# Designing a minibinder against S-adenosylmethionine decarboxylase

The target is S-adenosylmethionine decarboxylase from Syntrophoarchaeum.

Target sequence: MVEVLKLGDVDAAFTEGGAWGLSTSIDLHGCDPQLIRDPEMIKRYIDELCDLIDMKPFGEMEIVYFGEKNDNGGYSVVQFIETSLISAHFVDRTNNGYIDVFSCKPYDPELVAKFSKEFFRADDMRVHTLIRG

Starting binder sequence: MEEILSLIERLRKTKDKDELRSLGQQLIDARFDYRKEHGESARADQKKFIILQLEAIRVAEKNIN

In silico complex, binder last:
């Protein structure tokens, strides 16, 4: 786990540091290929992530597939949420997932990253947290 | 609700790597079914289930390793 802020540091940045927002980038490696190739499972992940961070989906989720199946292609997803945006890209050839959670309200980036890794059964992950503002 | 909490308790106590994986998958499905059955009123419960499951996994991994 690399450059992940603790929840206490996030809270301090918002209350004391004048932060406007928080971005967490999660690179999952070695995801379960059956999960990342299943748009219904991706949808479940996004819905549960919204539950986890206490943020409601706003509008329809967009899930599209780009590229060649079982090769350089993969699902991409975007979901607006109240005050936030969640997006992800999955790559069939590598079984990697690239997830971004951007919100103008604080959330626990370590919790989000752990949930994401466990949901997709990834072997490991690389995580970065950025204070915005 | 009691099915999910029971599965989480089993997960917390397991010393078997294969059971850890199997229970994790069962819990994903059980939470999906719970959300389907209860709709919007399930949101607070879902957050609780996810957090409890992640903590149970942490404990189980210590028991195995």
């Amino acid at each position: 786990m690399v450059e992940v802020l603790k929840l206490g540091d996030v809270d301090a940045a918002f209350t004391e540091g004048g932060a406007w927002g928080l971005s967490t980038s999660i690179d999952l490696h070695g995801c379960d290929p059956q999960l990342i190739r299943d748009p219904e499972m991706i949808k479940r992940y996004i819905d549960e992530l919204c539950d986890l961070i206490d943020m409601k989906p706003f509008g329809e989720m967009e899930i599209v597939y780009f590229g060649e199946k079982n090769d350089n292609g993969g699902y991409s997803v975007v979901q607006f949420i109240e005050t936030s945006l969640i997006s992800a890209h999955f790559v069939d050839r590598t079984n990697n997932g690239y997830i971004d959670v951007f919100s103008c309200k604080p959330y626990d980036p370590e919790l989000v990253a752990k949930f994401s890794k466990e949901f997709f059964r990834a072997d490991d992950m690389r995580v970065h947290t950025l204070i915005r503002g | 609700m009691e099915e999910i909490l029971s599965l989480i308790e089993r997960l917390r106590k397991t010393k078997d790597k294969d059971e850890l994986r199997s229970l994790g998958q069962q819990l994903i499905d059980a939470r999906f079914d719970y959300r389907k059955e209860h709709g919007e009123s399930a949101r607070a419960d879902q957050k609780k289930f996810i957090i409890l499951q992640l903590e149970a996994i942490r404990v189980a991994e210590k028991n195995i390793n």

All structures and outcomes here come from computer prediction, not from laboratory measurement.

## The acidic patch and its hydrophobic neighbours

The first candidate carries R35Q, K47N and I51L, and it scores far below the starting design, which remains the current lead. In the lead, binder R35 on helix 2 and K47 on helix 3 form salt bridges with target D51 and D54, respectively, while binder I51 rests against target L52 and L111. The candidate cannot be placed reliably on the target. Trading two positive charges for neutral amides plausibly suits this acidic surface poorly.

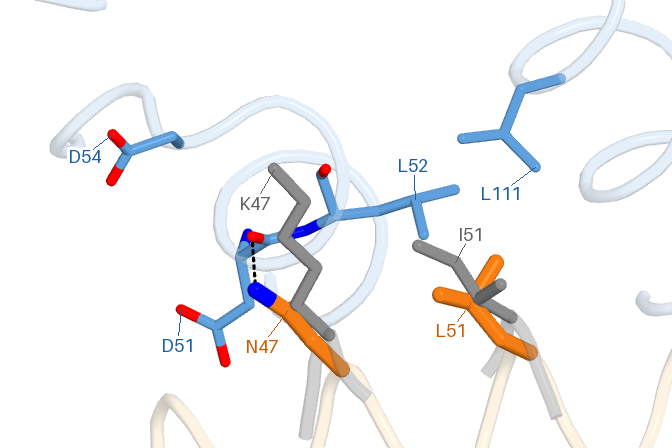
K47N and I51L are shown near target L52, D54 and L111, with old side chains in gray, new ones in orange and target residues in blue. Each close-up shows one of several predicted models, with close polar atoms joined by dashes; the text goes by what most predictions agree on, which may be fewer bonds.

Pairing F32Y with L54A gives a candidate that scores below the current lead. Binder Y32 lies against target R44, as the phenylalanine does. On helix 3, however, binder L54 covers target F115 and E118, whereas alanine only grazes E118. The lost hydrophobic packing is the likelier cause, although binder R21 also loses a backbone hydrogen bond with target R121.

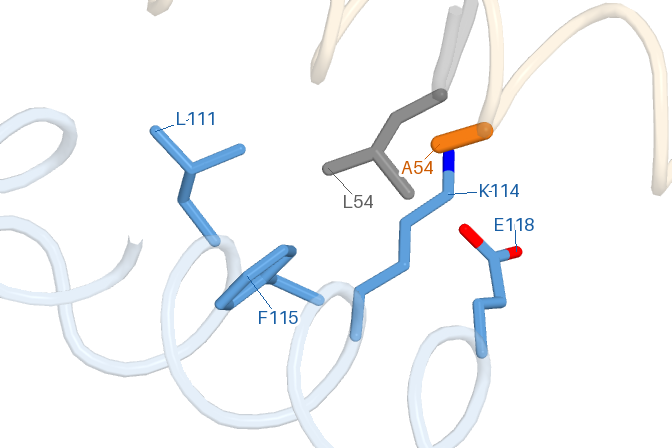
L54A is shown beside target F115 and E118.

With D29N and I50V, the candidate scores below the current lead. The salt bridge from binder D29 on helix 2 to target R44 becomes a hydrogen bond. On helix 3, valine keeps the isoleucine's contacts with target L52 and F115 but, being a carbon smaller, no longer reaches target E48. Either loss could matter.

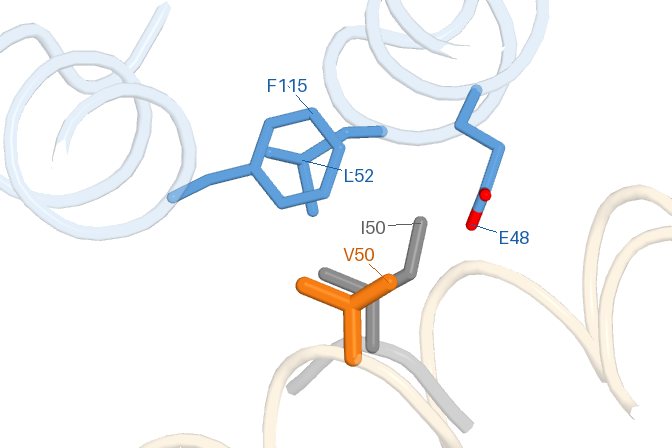
I50V is shown among target E48, L52 and F115.

## Around target D51

The replacements R35Y and R43V score far below the current lead. Both binder arginines form salt bridges with target D51, and binder R43, on helix 3, also donates hydrogen bonds to the backbone of target C50 and M55. No dependable pose emerges, but neither new residue is charged, and valine's side chain cannot form hydrogen bonds.

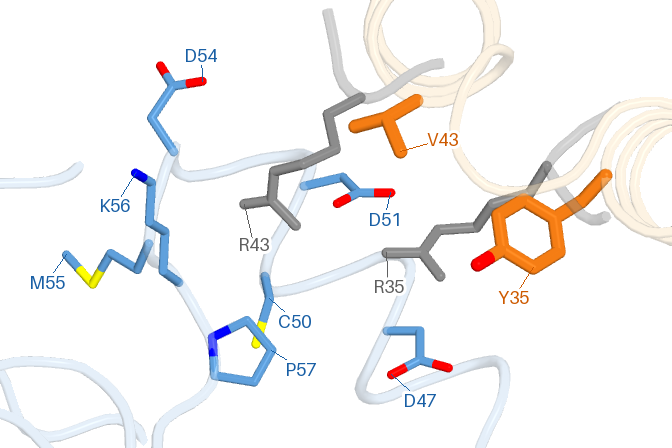
R43V and R35Y are shown around target D47, C50, D51 and M55.

A candidate with F32L and R43E scores far below the current lead. Binder L32 preserves the contact with target R44. Binder E43 finds a salt bridge with target K56, but it gives up the arginine's backbone hydrogen bonds and sets a negative charge beside target D51. Those costs probably outweigh the new pairing.

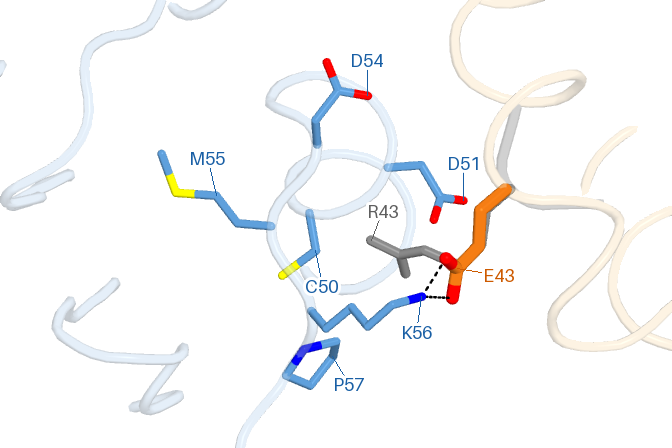
R43E is shown near target D51, M55 and K56.

## Between target E48 and L52

Combining I28F, R31V and I57L yields a candidate that scores far below the current lead. In the lead, binder I28 and R31 on helix 2 meet target F119 and E48, respectively, and binder I57 on helix 3 touches target E118. The candidate's placement is uncertain. Valine cannot keep the arginine's salt bridge and phenylalanine may crowd its site, but the three effects cannot be separated.

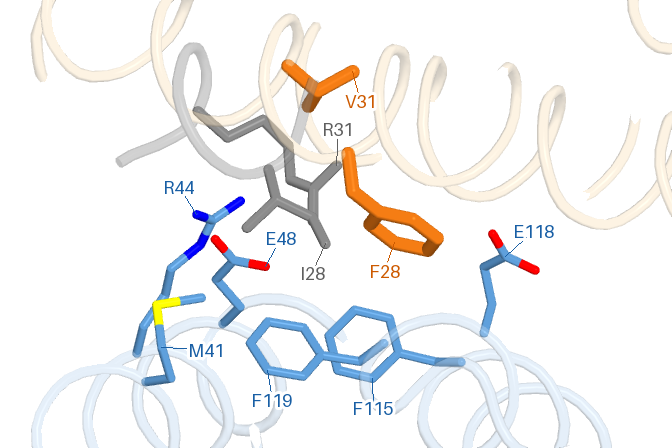
I28F and R31V are shown facing target R44, E48 and F119.

R31M and I50V together score far below the current lead. Binder R31 and I50 both contact target E48, and the candidate has no trustworthy pose. Methionine offers length without charge. Since I50V also appears in a milder setback, the missing salt bridge at binder position 31 is a reasonable suspect.

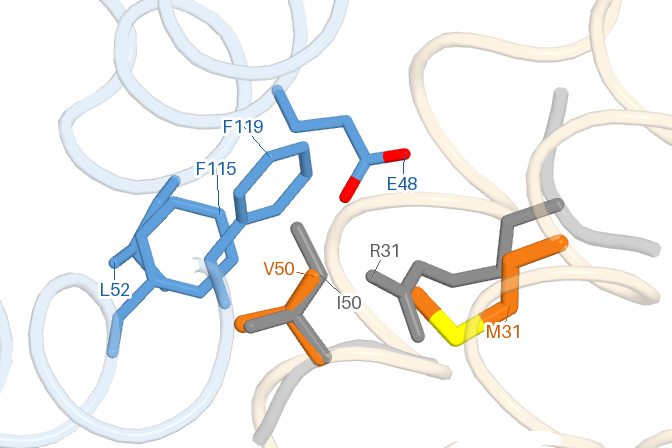
I50V and R31M are shown near target E48, L52 and F115.

The candidate bearing R31K, K47L and I51L scores above the current lead and takes its place. Binder K31 keeps the salt bridge to target E48 with a smaller charged group. Binder L47 retains target L52 but loses target D54, and binder L51 retains target L111 but loses target L52. Elsewhere, binder I28 gains packing against target R44, and binder R21 gains a hydrogen bond to target Q34. The replaced residues acquire no new partners themselves, so the benefit may lie in how helix 2 settles.

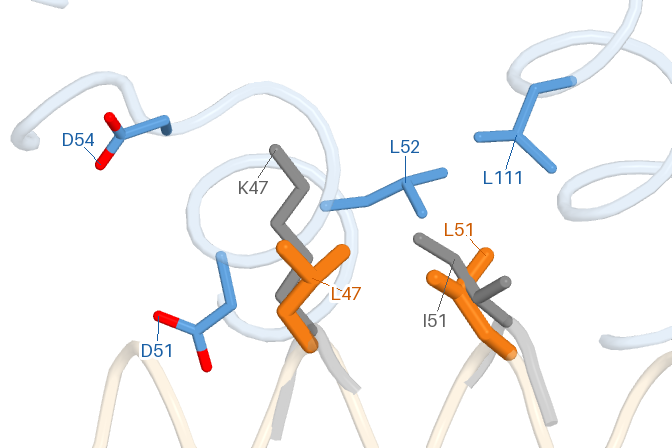
K47L and I51L are shown beside target L52, D54 and L111.

## The charged row from target R44 to D54

Made on this new lead, R35A with R43K scores far below it. The lead's two arginines both pair with target D51. Alanine removes one charge, and lysine keeps the other but lacks the broad guanidinium group that also reaches the target backbone. This explanation is tentative, because the prediction settles on no clear arrangement.

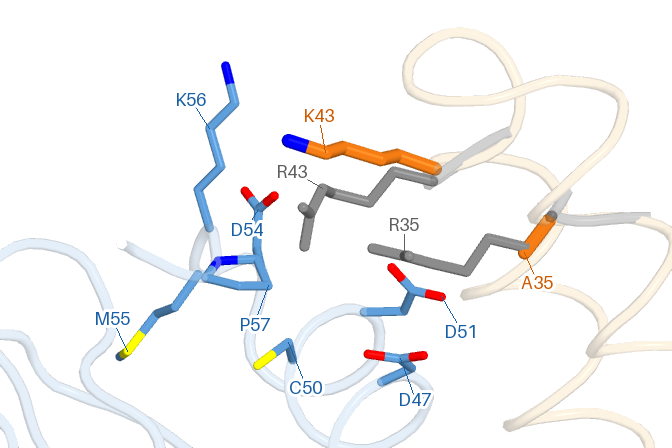
R43K and R35A are shown near target C50, D51 and M55, with the candidate laid onto the earlier design's pose.

A candidate carrying D29S and K31R scores far below the current lead. Serine cannot reproduce the salt bridge from binder D29 to target R44, although arginine could in principle still pair with target E48. Without a reliable pose, the share owed to each replacement is unknown.

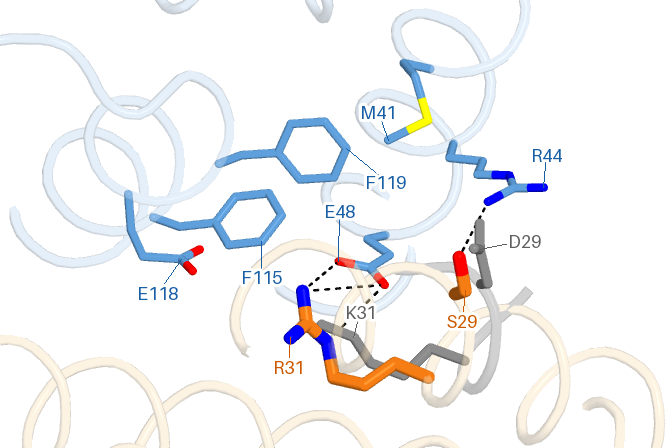
K31R and D29S are shown opposite target R44 and E48.

Together, K31R, L47K and R58E score below the current lead. Binder R31 still pairs with target E48, and binder K47 recovers the salt bridge to target D54. On helix 3, binder E58 pairs with target K114, where the arginine has no steady partner. Meanwhile, binder I28 loses target R44 and binder R21 loses target Q34. Extra salt bridges evidently do not guarantee an improvement.

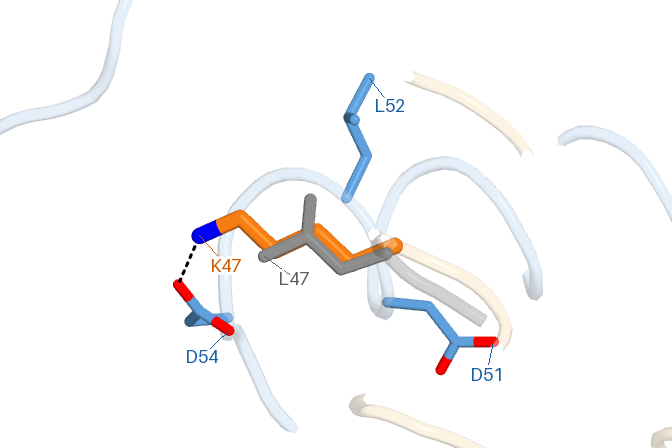
L47K is shown beside target D51, L52 and D54.

With R43Q and Q46T, the candidate scores about level with the current lead, and neither replacement is kept. Binder Q43 exchanges the arginine's salt bridge and hydrogen bonds for a hydrogen bond to the backbone of target D51 and packing against target D51 and D54. Binder T46 touches target D51, as the glutamine it replaces does. Binder position 43 may therefore manage without a charge if it still bonds to the target backbone.

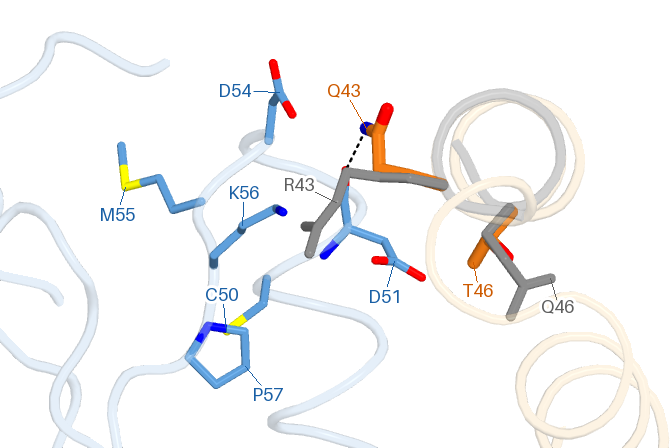
R43Q and Q46T are shown near target C50, D51, D54 and M55.

## From target R121 across to L52

The replacements R21A, G24M and I28K, all on helix 2, score far below the current lead. Alanine cannot supply the contacts that binder R21 makes with target D32, Q34 and R121. Methionine adds bulk where glycine just brushes target R121, and lysine brings a positive charge to where binder I28 nestles against target R44 and F119. Any of these could contribute, and the modelled complex is too uncertain to decide among them.

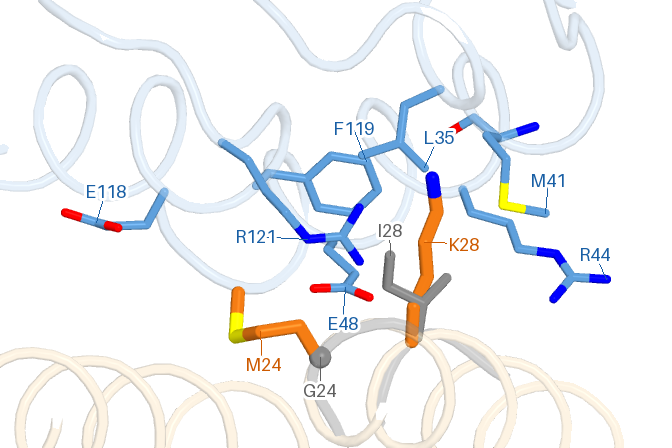
I28K and G24M are shown near target R44, F119 and R121, with the candidate superimposed on the earlier design's pose.

G24E combined with L47K scores above the current lead, and both are carried forward. Binder E24 forms a salt bridge with target R121, despite lying near the like-charged target E118. Binder K47 keeps the leucine's contact with target L52 and adds a salt bridge to target D54. Binder I28 and L51 gain packing against target M41 and L52, respectively, while binder R21 lets go of target D32 and Q34. Both new charges suit their partners, but neither is tested alone.

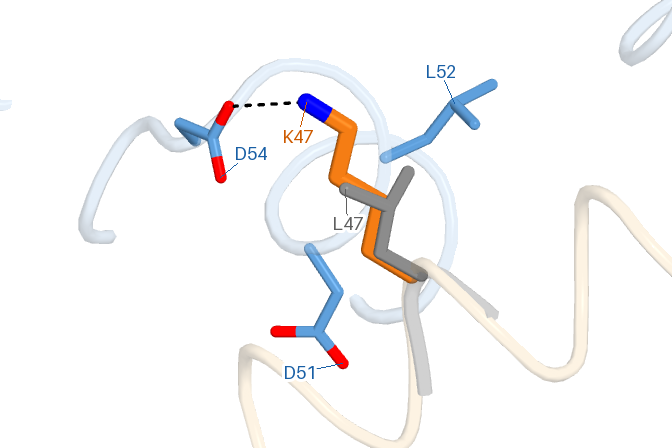
L47K is shown next to target L52 and D54.

The candidate with F32H and L51I scores about the same as the current lead, which stays in place. Binder H32 still lies against target R44 and adds a hydrogen bond to it. Binder I51 touches target L52 and L111, just as leucine does. The preserved packing fits the unchanged outcome.

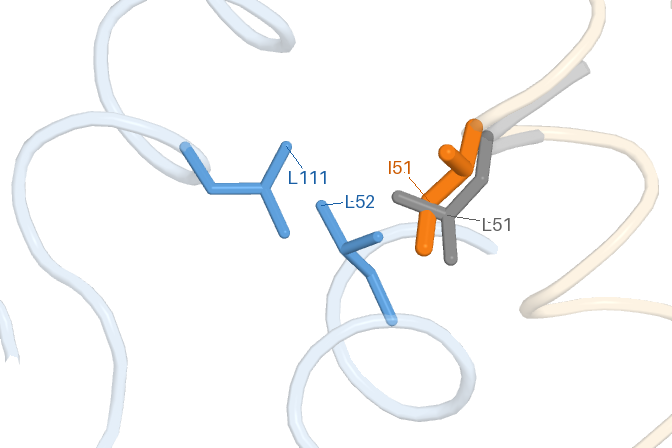
L51I is shown with target L52 and L111.

## Helix 2 and the surface around target E48

K31R paired with R58E scores far below the current lead. Binder R31 keeps the salt bridge to target E48 but loses the lysine's packing there, and binder I28 loses target M41 and R44. New contacts with target K114, a salt bridge from binder E58 among them, apparently fail to compensate.

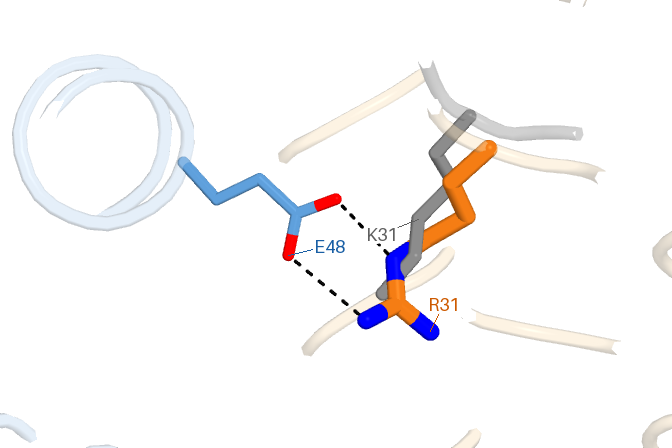
K31R is shown opposite target E48.

A candidate combining Q25M and K31R scores far below the current lead. Binder M25 packs against target L35, which glutamine only skims, and binder R35 gains a salt bridge to target D47. Yet binder R31 again pairs with target E48 without packing against it, binder I28 again loses target M41 and R44, and binder K47 loses its packing against target D54. The repetition suggests that arginine's larger head disturbs the seating of helix 2.

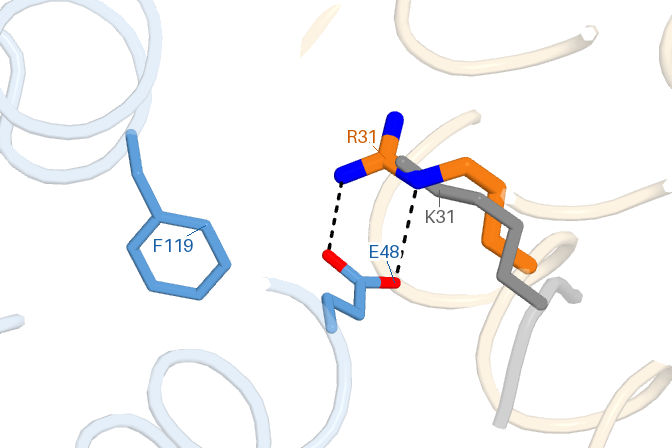
K31R is shown with target E48 and F119.

With M1P, K31R and F32H, the candidate scores below the current lead. Binder position 1, in a loop, has no steady target contact in either form, and binder H32 maintains packing against target R44. The same packing losses recur at binder positions 28 and 31, and binder R21 loses its backbone hydrogen bond with target R121. K31R is the common thread, although it is never made alone.

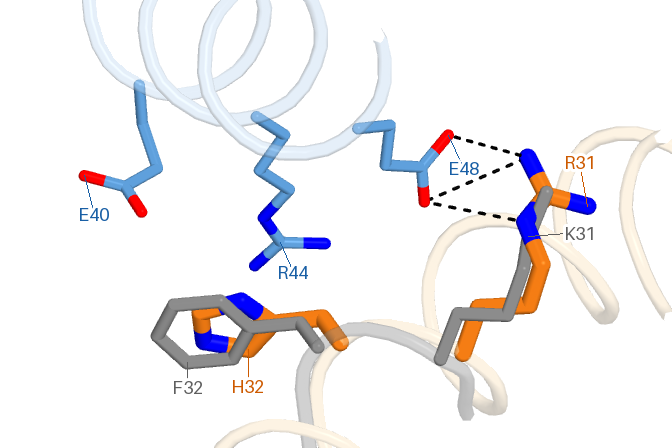
K31R and F32H are shown near target E40, R44 and E48.

Q25N together with I50Y scores far below the current lead. Binder N25 loses even the glutamine's glancing contacts. Binder Y50 keeps target F115 but leaves target E48 and L52 for E118. The whole binder shifts, separating its R21 from target R121 and its I28 from target M41. Tyrosine is probably too large for the space that isoleucine fills.

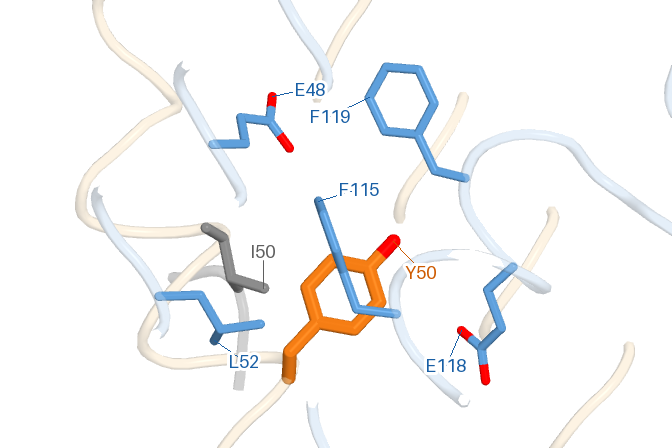
I50Y is shown among target E48, L52, F115 and E118.

## The whole interface

The best design is the lead produced by G24E and L47K. It scores far above the starting design, and its predicted interface is confident. Because binder position 47 returns to lysine, the net replacements are G24E, R31K and I51L.

Final binder sequence: MEEILSLIERLRKTKDKDELRSLEQQLIDAKFDYRKEHGESARADQKKFILLQLEAIRVAEKNIN

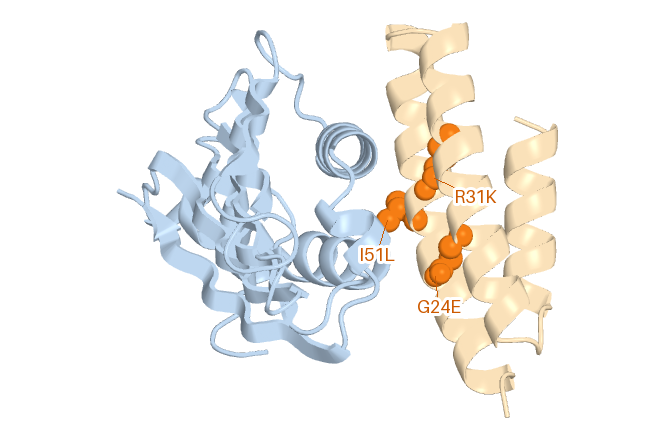
The final complex is shown with the target in pale blue, the binder in pale orange and the side chains that differ from the start as orange spheres.

The predictions favor a hydrophobic centre of medium-sized aliphatic side chains. Binder I28 meets target M41, R44 and F119, binder I50 and L54 cover target F115, and either leucine or isoleucine at binder position 51 meets target L52 and L111.

Around that centre, they favor complementary charges. Binder E24 and D29 face target R121 and R44, while binder K31 and K47 face target E48 and D54. Binder R35 and R43 converge on target D51, although a glutamine that reaches the target backbone appears acceptable at position 43. Binder position 32 accommodates phenylalanine or histidine against target R44.

Since every candidate combines replacements, the cautions are inferences. On the binder, the predictions disfavor removing the charge at 29, 31 or 35, using arginine instead of lysine at 31, and placing an acid at 43. They also disfavor shrinking 50 or 54, putting an aromatic ring at 28 or 50, and introducing a positive charge at 28. An added salt bridge is unlikely to help if it comes at the expense of central packing.